User: The target is UPF0102 protein OMM_06521 from Desulfobacterales, or possibly one domain of it, and the binder is a nanobody of 118 residues.

Target sequence: MKDKRHQLGKDSETLAVNYLLENGYTIIQRNFRTKGGEIDIIARENNTLVFVEVKSRTSTRYGHALQSLTHRQKKRLTKTALMYLHQHQMKNQSARFDVVAIQKKQYTGTDIRLIKNAFEIMS

Starting nanobody: QVQLVETGGGLVQPGGSLKLSCAASGSTISSYYVGWYRQAPGKQRELVATMHGDRIRYSEDSVKGRFTISRDNAKNTVYLQMNSLKPEDTAVYYCNAQRVNNGVDNYWGQGTQVTVSS

Which part of the target are we looking at?

Model: The site includes helix residues V17, N18 and L21 to N23, the loop at G24 and Y25, the strand from T26 to R30, and loop residues N46 and N47. Numbering is sequential along each chain, with no antibody scheme. All structures and binding outcomes here are computed by a structure prediction model, not measured.

Each round substitutes residues in the template, the best design so far. Initially that is the starting nanobody, which the model cannot place on the target with confidence.

User: What happens with Y33H+Q98I?

Model: The pair ranks worse. Binder position 33 is in CDR1 and 98 is in CDR3. With no dependable pose before or after, contacts cannot explain the drop, and neither substitution can be singled out. The template stays.

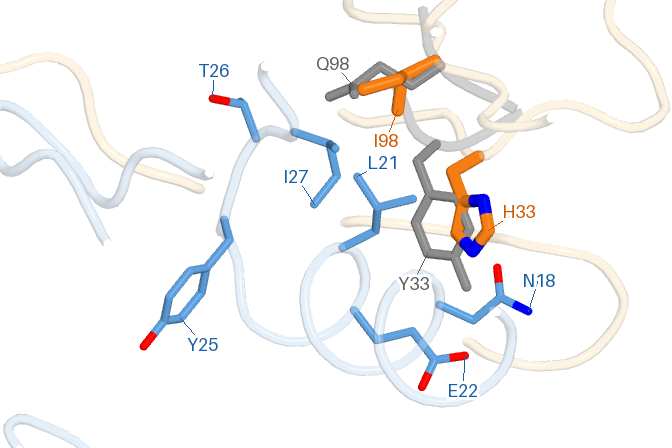
Y33H+Q98I near target L21, E22, T26 and I27, with old side chains in gray, new ones in orange and target residues in blue. These views use one predicted model apiece and draw its polar contacts as dashes; the text counts only contacts that most of the models share.

User: What about R57T, in CDR2?

Model: Predicted binding is essentially unchanged. The shorter, uncharged threonine rests against target E22, whereas the arginine had no reliable placement. That contact brings no clear advantage, so the template keeps R57.

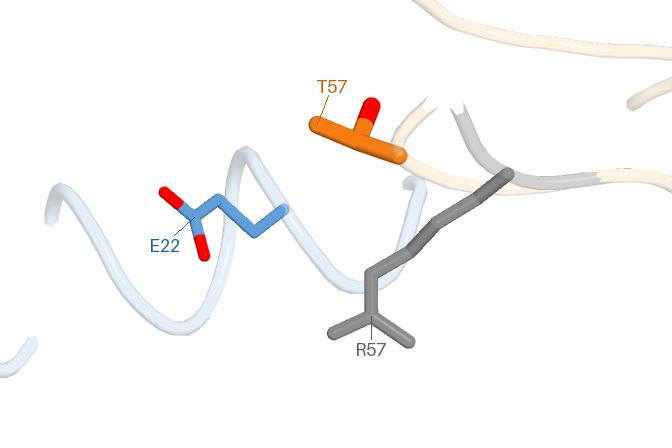
R57T beside target E22, with the old binder laid onto the new pose.

User: And N101D+V104I, both in CDR3?

Model: Predicted affinity increases, and this becomes the template. Where the pose was uncertain, binder I104 now lies against target I27, I28 and Q29, while D101 just grazes R30. Isoleucine's extra carbon may help it cover the strand, and aspartate's negative charge could suit the nearby arginine, although no salt bridge appears. Since they arrive together, neither can take the credit alone.

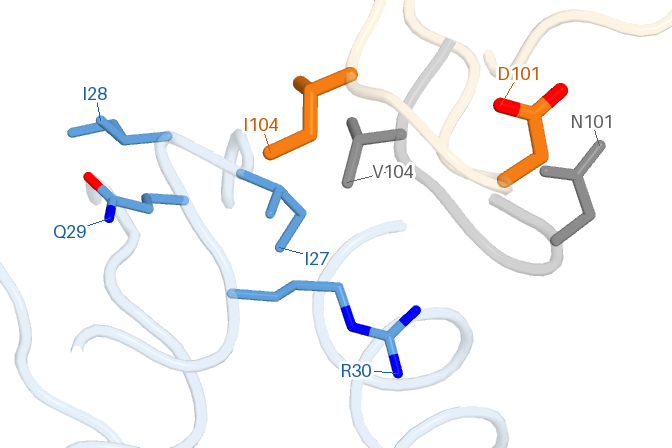
N101D+V104I with target I27, I28, Q29 and R30.

User: How does T50V fare?

Model: It ranks better. In CDR2, binder T50 only brushed target E22 and G24, while V50 packs against E22. Valine has threonine's shape with a methyl in place of the hydroxyl, which plausibly suits the nonpolar stem of the glutamate.

Other contacts shift too. Binder R57 leaves target N23 to pack on E22 and form a salt bridge with it. Binder R55 loses its own salt bridge to E22, and framework Y37 loses a hydrogen bond to the backbone of target G24. The gain may therefore reflect the whole rearrangement. V50 is carried forward.

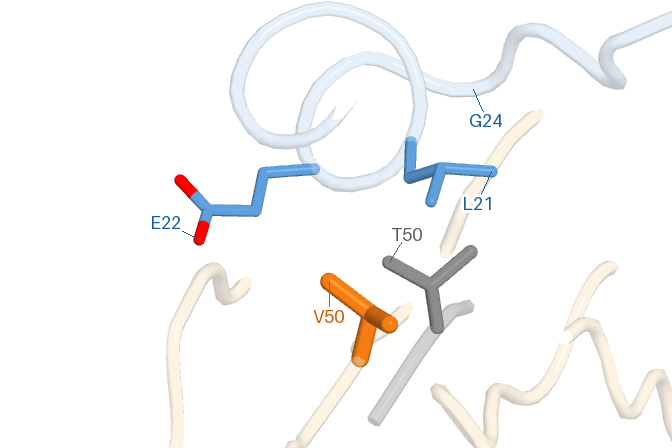
T50V with target L21, E22 and G24.

User: What does I104L do?

Model: Predicted binding is sharply reduced. In the template, binder I104 sits against target I27 and Q29, but with leucine the model no longer settles on a pose. The two side chains are the same size and similarly hydrophobic, so shape is the likely issue: isoleucine branches next to the backbone, and leucine one carbon farther out. I104 stays.

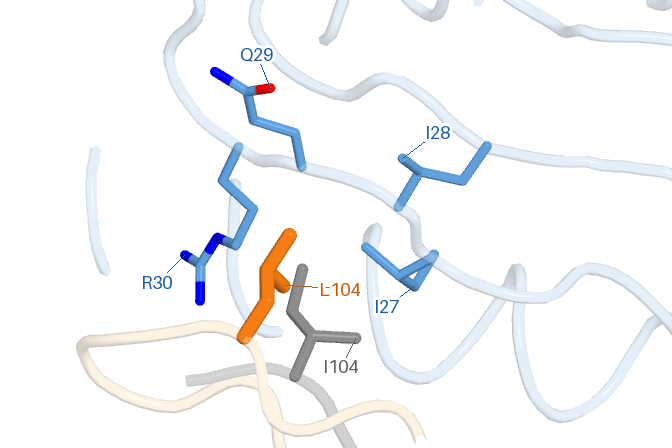
I104L with target I27, I28, Q29 and R30.

User: How about Y33Q+N96I?

Model: This variant ranks far worse and is dropped. Binder Y33 lay across N18, L21 and E22 on the target helix, and N96 in CDR3 was in marginal contact with target T26. Afterward there is no trustworthy pose. Glutamine gives up the ring's broad surface, and isoleucine replaces a small polar group with a branched hydrophobic one. Either or both could be responsible.

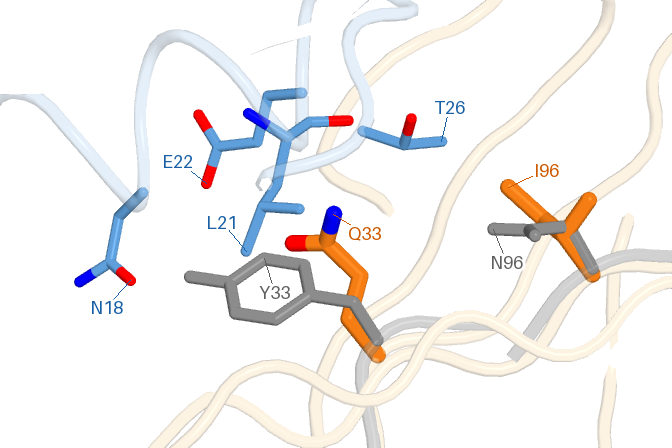
Y33Q+N96I near target N18, L21, E22 and T26, with the variant laid onto the earlier design's pose.

User: And R57F+I104F?

Model: Predicted affinity decreases steeply, so the template stands. Binder R57 had packing and a salt bridge with target E22, and I104 covered target I27 and Q29. The variant cannot be placed reliably. Phenylalanine cannot form that salt bridge, and its ring may fit the strand poorly at 104, but the two effects cannot be separated.

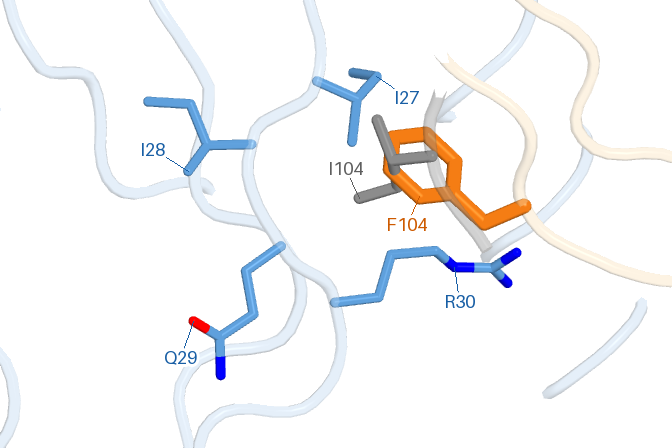
I104F with target I27, I28, Q29 and R30.

User: What comes of V100A, in CDR3?

Model: Predicted binding is reduced. Binder V100 touches both V17 on the target helix and I27 on the strand, while alanine keeps I27 and loses V17. Its backbone gains a hydrogen bond to target R30, and binder Y37 regains its bond to the G24 backbone. These apparently do not make up for the lost hydrophobic contact, and valine is retained.

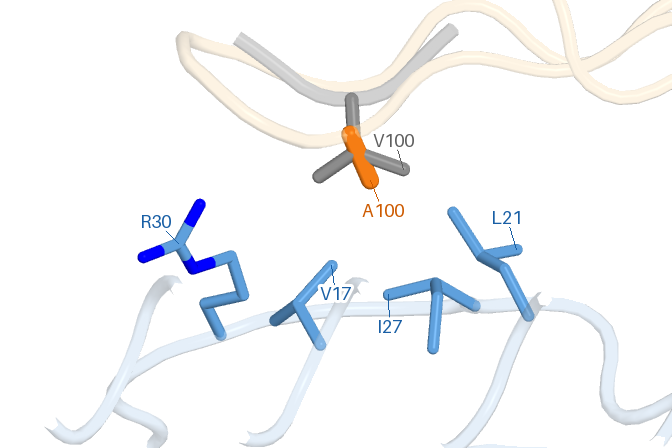
V100A with target V17, L21, I27 and R30.

User: What is the result for Y33L+V50K?

Model: It ranks much worse and is set aside. Binder Y33 had packed on target N18, L21 and E22, and V50 on E22, but now the pose is uncertain. Lysine might seem a good partner for glutamate, yet it puts a long, charged chain where a compact one sat. Leucine also covers less surface than tyrosine. Which matters more is unresolved.

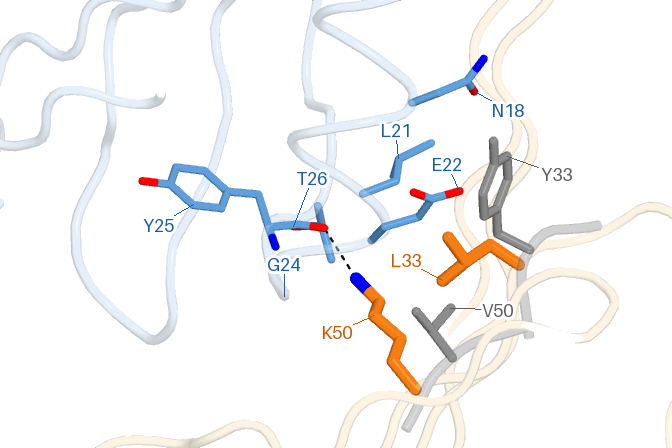
Y33L+V50K with target N18, L21, E22 and G24.

User: And Y33R?

Model: Predicted binding is greatly improved, making this the new template. Tyrosine packed on target N18, L21 and E22. Arginine keeps the L21 contact and adds hydrogen bonds to the backbone of L21 and Y25. Backbone carbonyls tend to be exposed where a helix ends, and arginine's long chain and hydrogen bond donors seem well suited to reaching them.

Around it, binder Y37 recovers its hydrogen bond to the G24 backbone, V50 packs on G24, and H52 packs on E22. Binder R57 gives up its packing and salt bridge with E22, so that pairing appears dispensable in this arrangement.

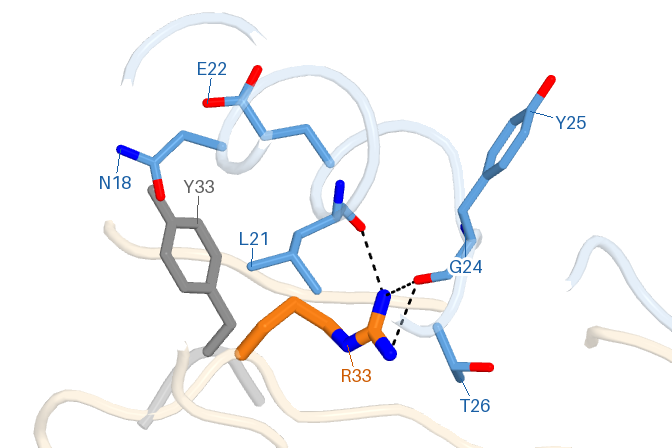
Y33R with target N18, L21, E22, G24 and Y25.

User: How does N96Y do?

Model: Predicted affinity decreases by a wide margin. Binder N96 hardly meets target T26, yet with tyrosine there is no dependable pose. So faint a contact does not explain the loss. The ring may crowd the interface or disturb the base of CDR3, and the template keeps asparagine.

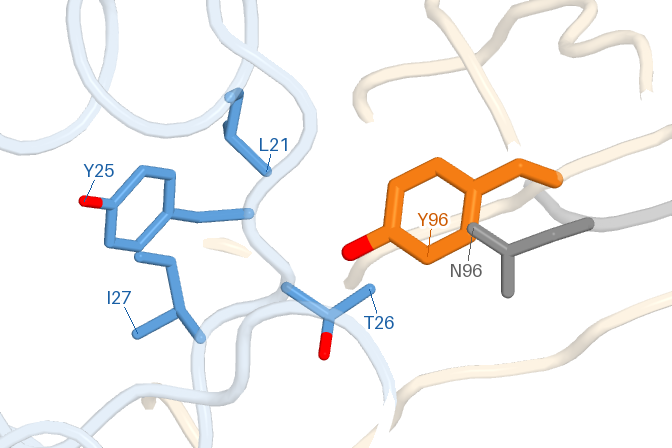
N96Y with target L21, Y25, T26 and I27.

User: What about R57K+V100P?

Model: The pair ranks far below the template and is not kept. Binder R57 was packing on target N23 and hydrogen bonding to it, while V100 spanned target V17 and I27. The model cannot position the variant with confidence. Lysine preserves the charge but changes the reach and bonding geometry, and proline constrains the CDR3 backbone. Either could be the cause.

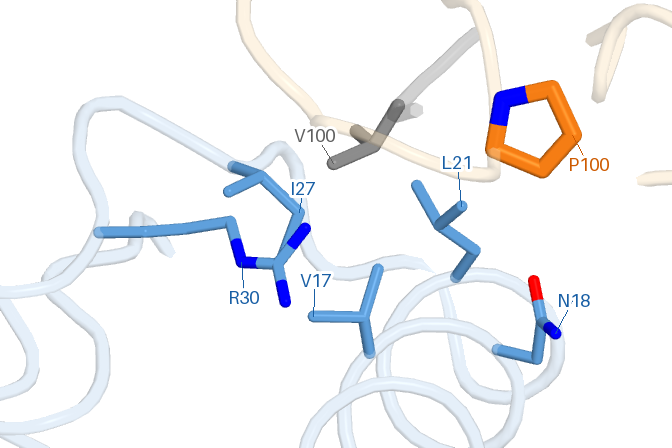
V100P near target V17, L21, I27 and R30, with the variant laid onto the earlier design's pose.

User: And V100I?

Model: Predicted binding is strongly reduced. Isoleucine keeps valine's contacts with target V17 and I27 and also reaches R30, while binder V50 loses its packing on target G24. Those changes alone hardly account for so large a drop, though the extra bulk may nudge the nanobody out of its best fit. With alanine also ranking worse, valine seems the best-matched size tried, and it stays.

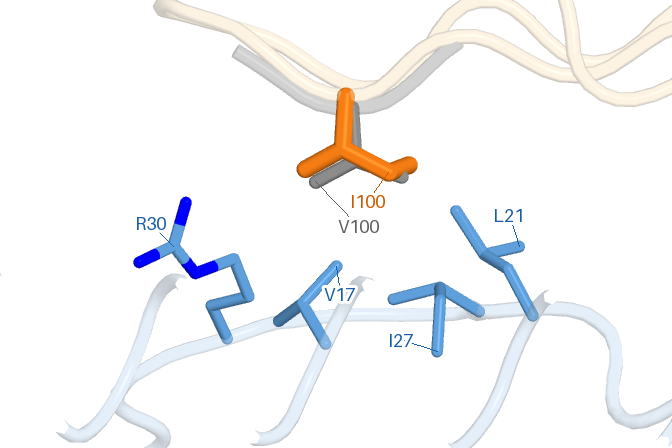
V100I with target V17, L21, I27 and R30.

User: What happens with H52E, in CDR2?

Model: It ranks far worse, leaving the template as it is. Binder H52 hydrogen bonds to target N18 and packs against L21 and E22, whereas the glutamate variant has no reliable pose. Removing the ring and putting a negative charge beside E22 probably both hurt.

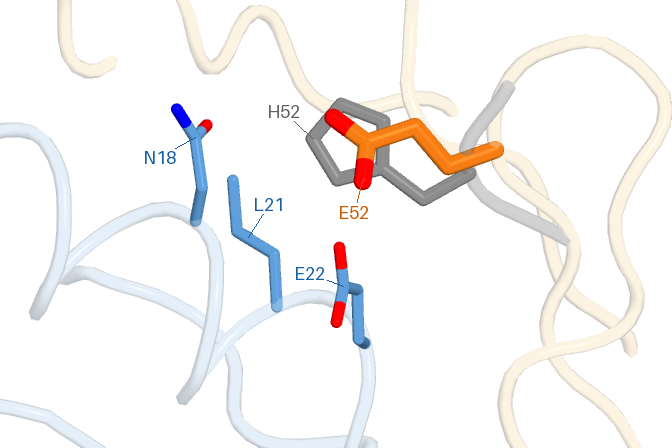
H52E near target N18, L21 and E22, with the variant laid onto the earlier design's pose.

User: And R55I, in the same loop?

Model: Predicted affinity decreases markedly, so R55 is retained. In this template it packs on target E22 and again forms a salt bridge with it. With isoleucine, the placement becomes uncertain. A short hydrocarbon chain cannot pair with the glutamate's charge, which is a likely reason for the loss.

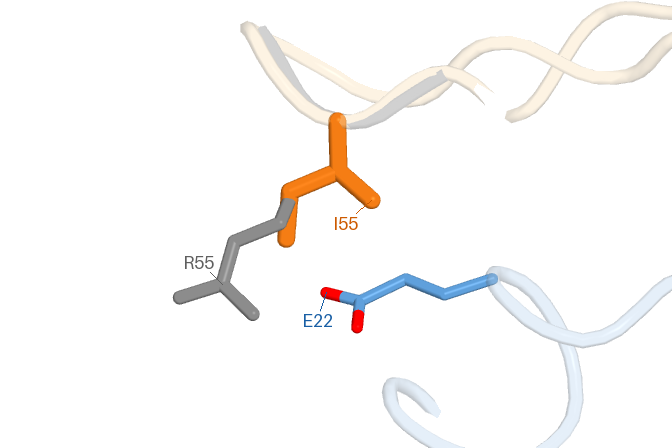
R55I near target E22, with the variant laid onto the earlier design's pose.

User: Which design is best overall?

Model: The one carrying Y33R+T50V+N101D+V104I. It ranks far better than the start, with moderate confidence in its predicted interface. Whether it really binds is unknown.

Final nanobody: QVQLVETGGGLVQPGGSLKLSCAASGSTISSYRVGWYRQAPGKQRELVAVMHGDRIRYSEDSVKGRFTISRDNAKNTVYLQMNSLKPEDTAVYYCNAQRVDNGIDNYWGQGTQVTVSS

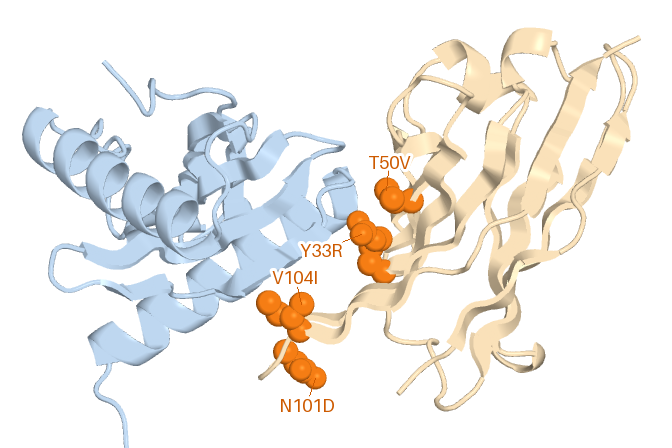
The whole final complex, with the target in pale blue, the binder in pale orange and the side chains that differ from the start as orange spheres.

User: So what does this target want from a binder?

Model: Around the end of the target helix, the predictions favor hydrogen bond donors and positive charge. Binder R33 reaches the backbone of L21 and Y25, H52 bonds to N18 and covers L21 and E22, and R55 pairs with E22. Compact, nonpolar V50 sits against G24. R57 bonds to N23, though its own importance is less certain.

Along the strand, they favor closely fitted hydrophobic side chains in CDR3, with V100 between target V17 and I27, and I104 against I27 and Q29. Binder Q98 packs on L21, T26 and I27 and bonds to the I27 backbone, while the backbone of D101 bonds to R30. From the framework, Y37 and L47 meet target G24, L47 also bonds to N46, and Q44 bonds to N47. None of these supporting residues is tested alone.

The predictions argue against a negative charge at binder position 52, a hydrophobic replacement for R55, and a bulky ring at 96. They also warn against assuming that similar hydrophobic residues are interchangeable, since leucine at 104 and alanine or isoleucine at 100 all reduce predicted binding.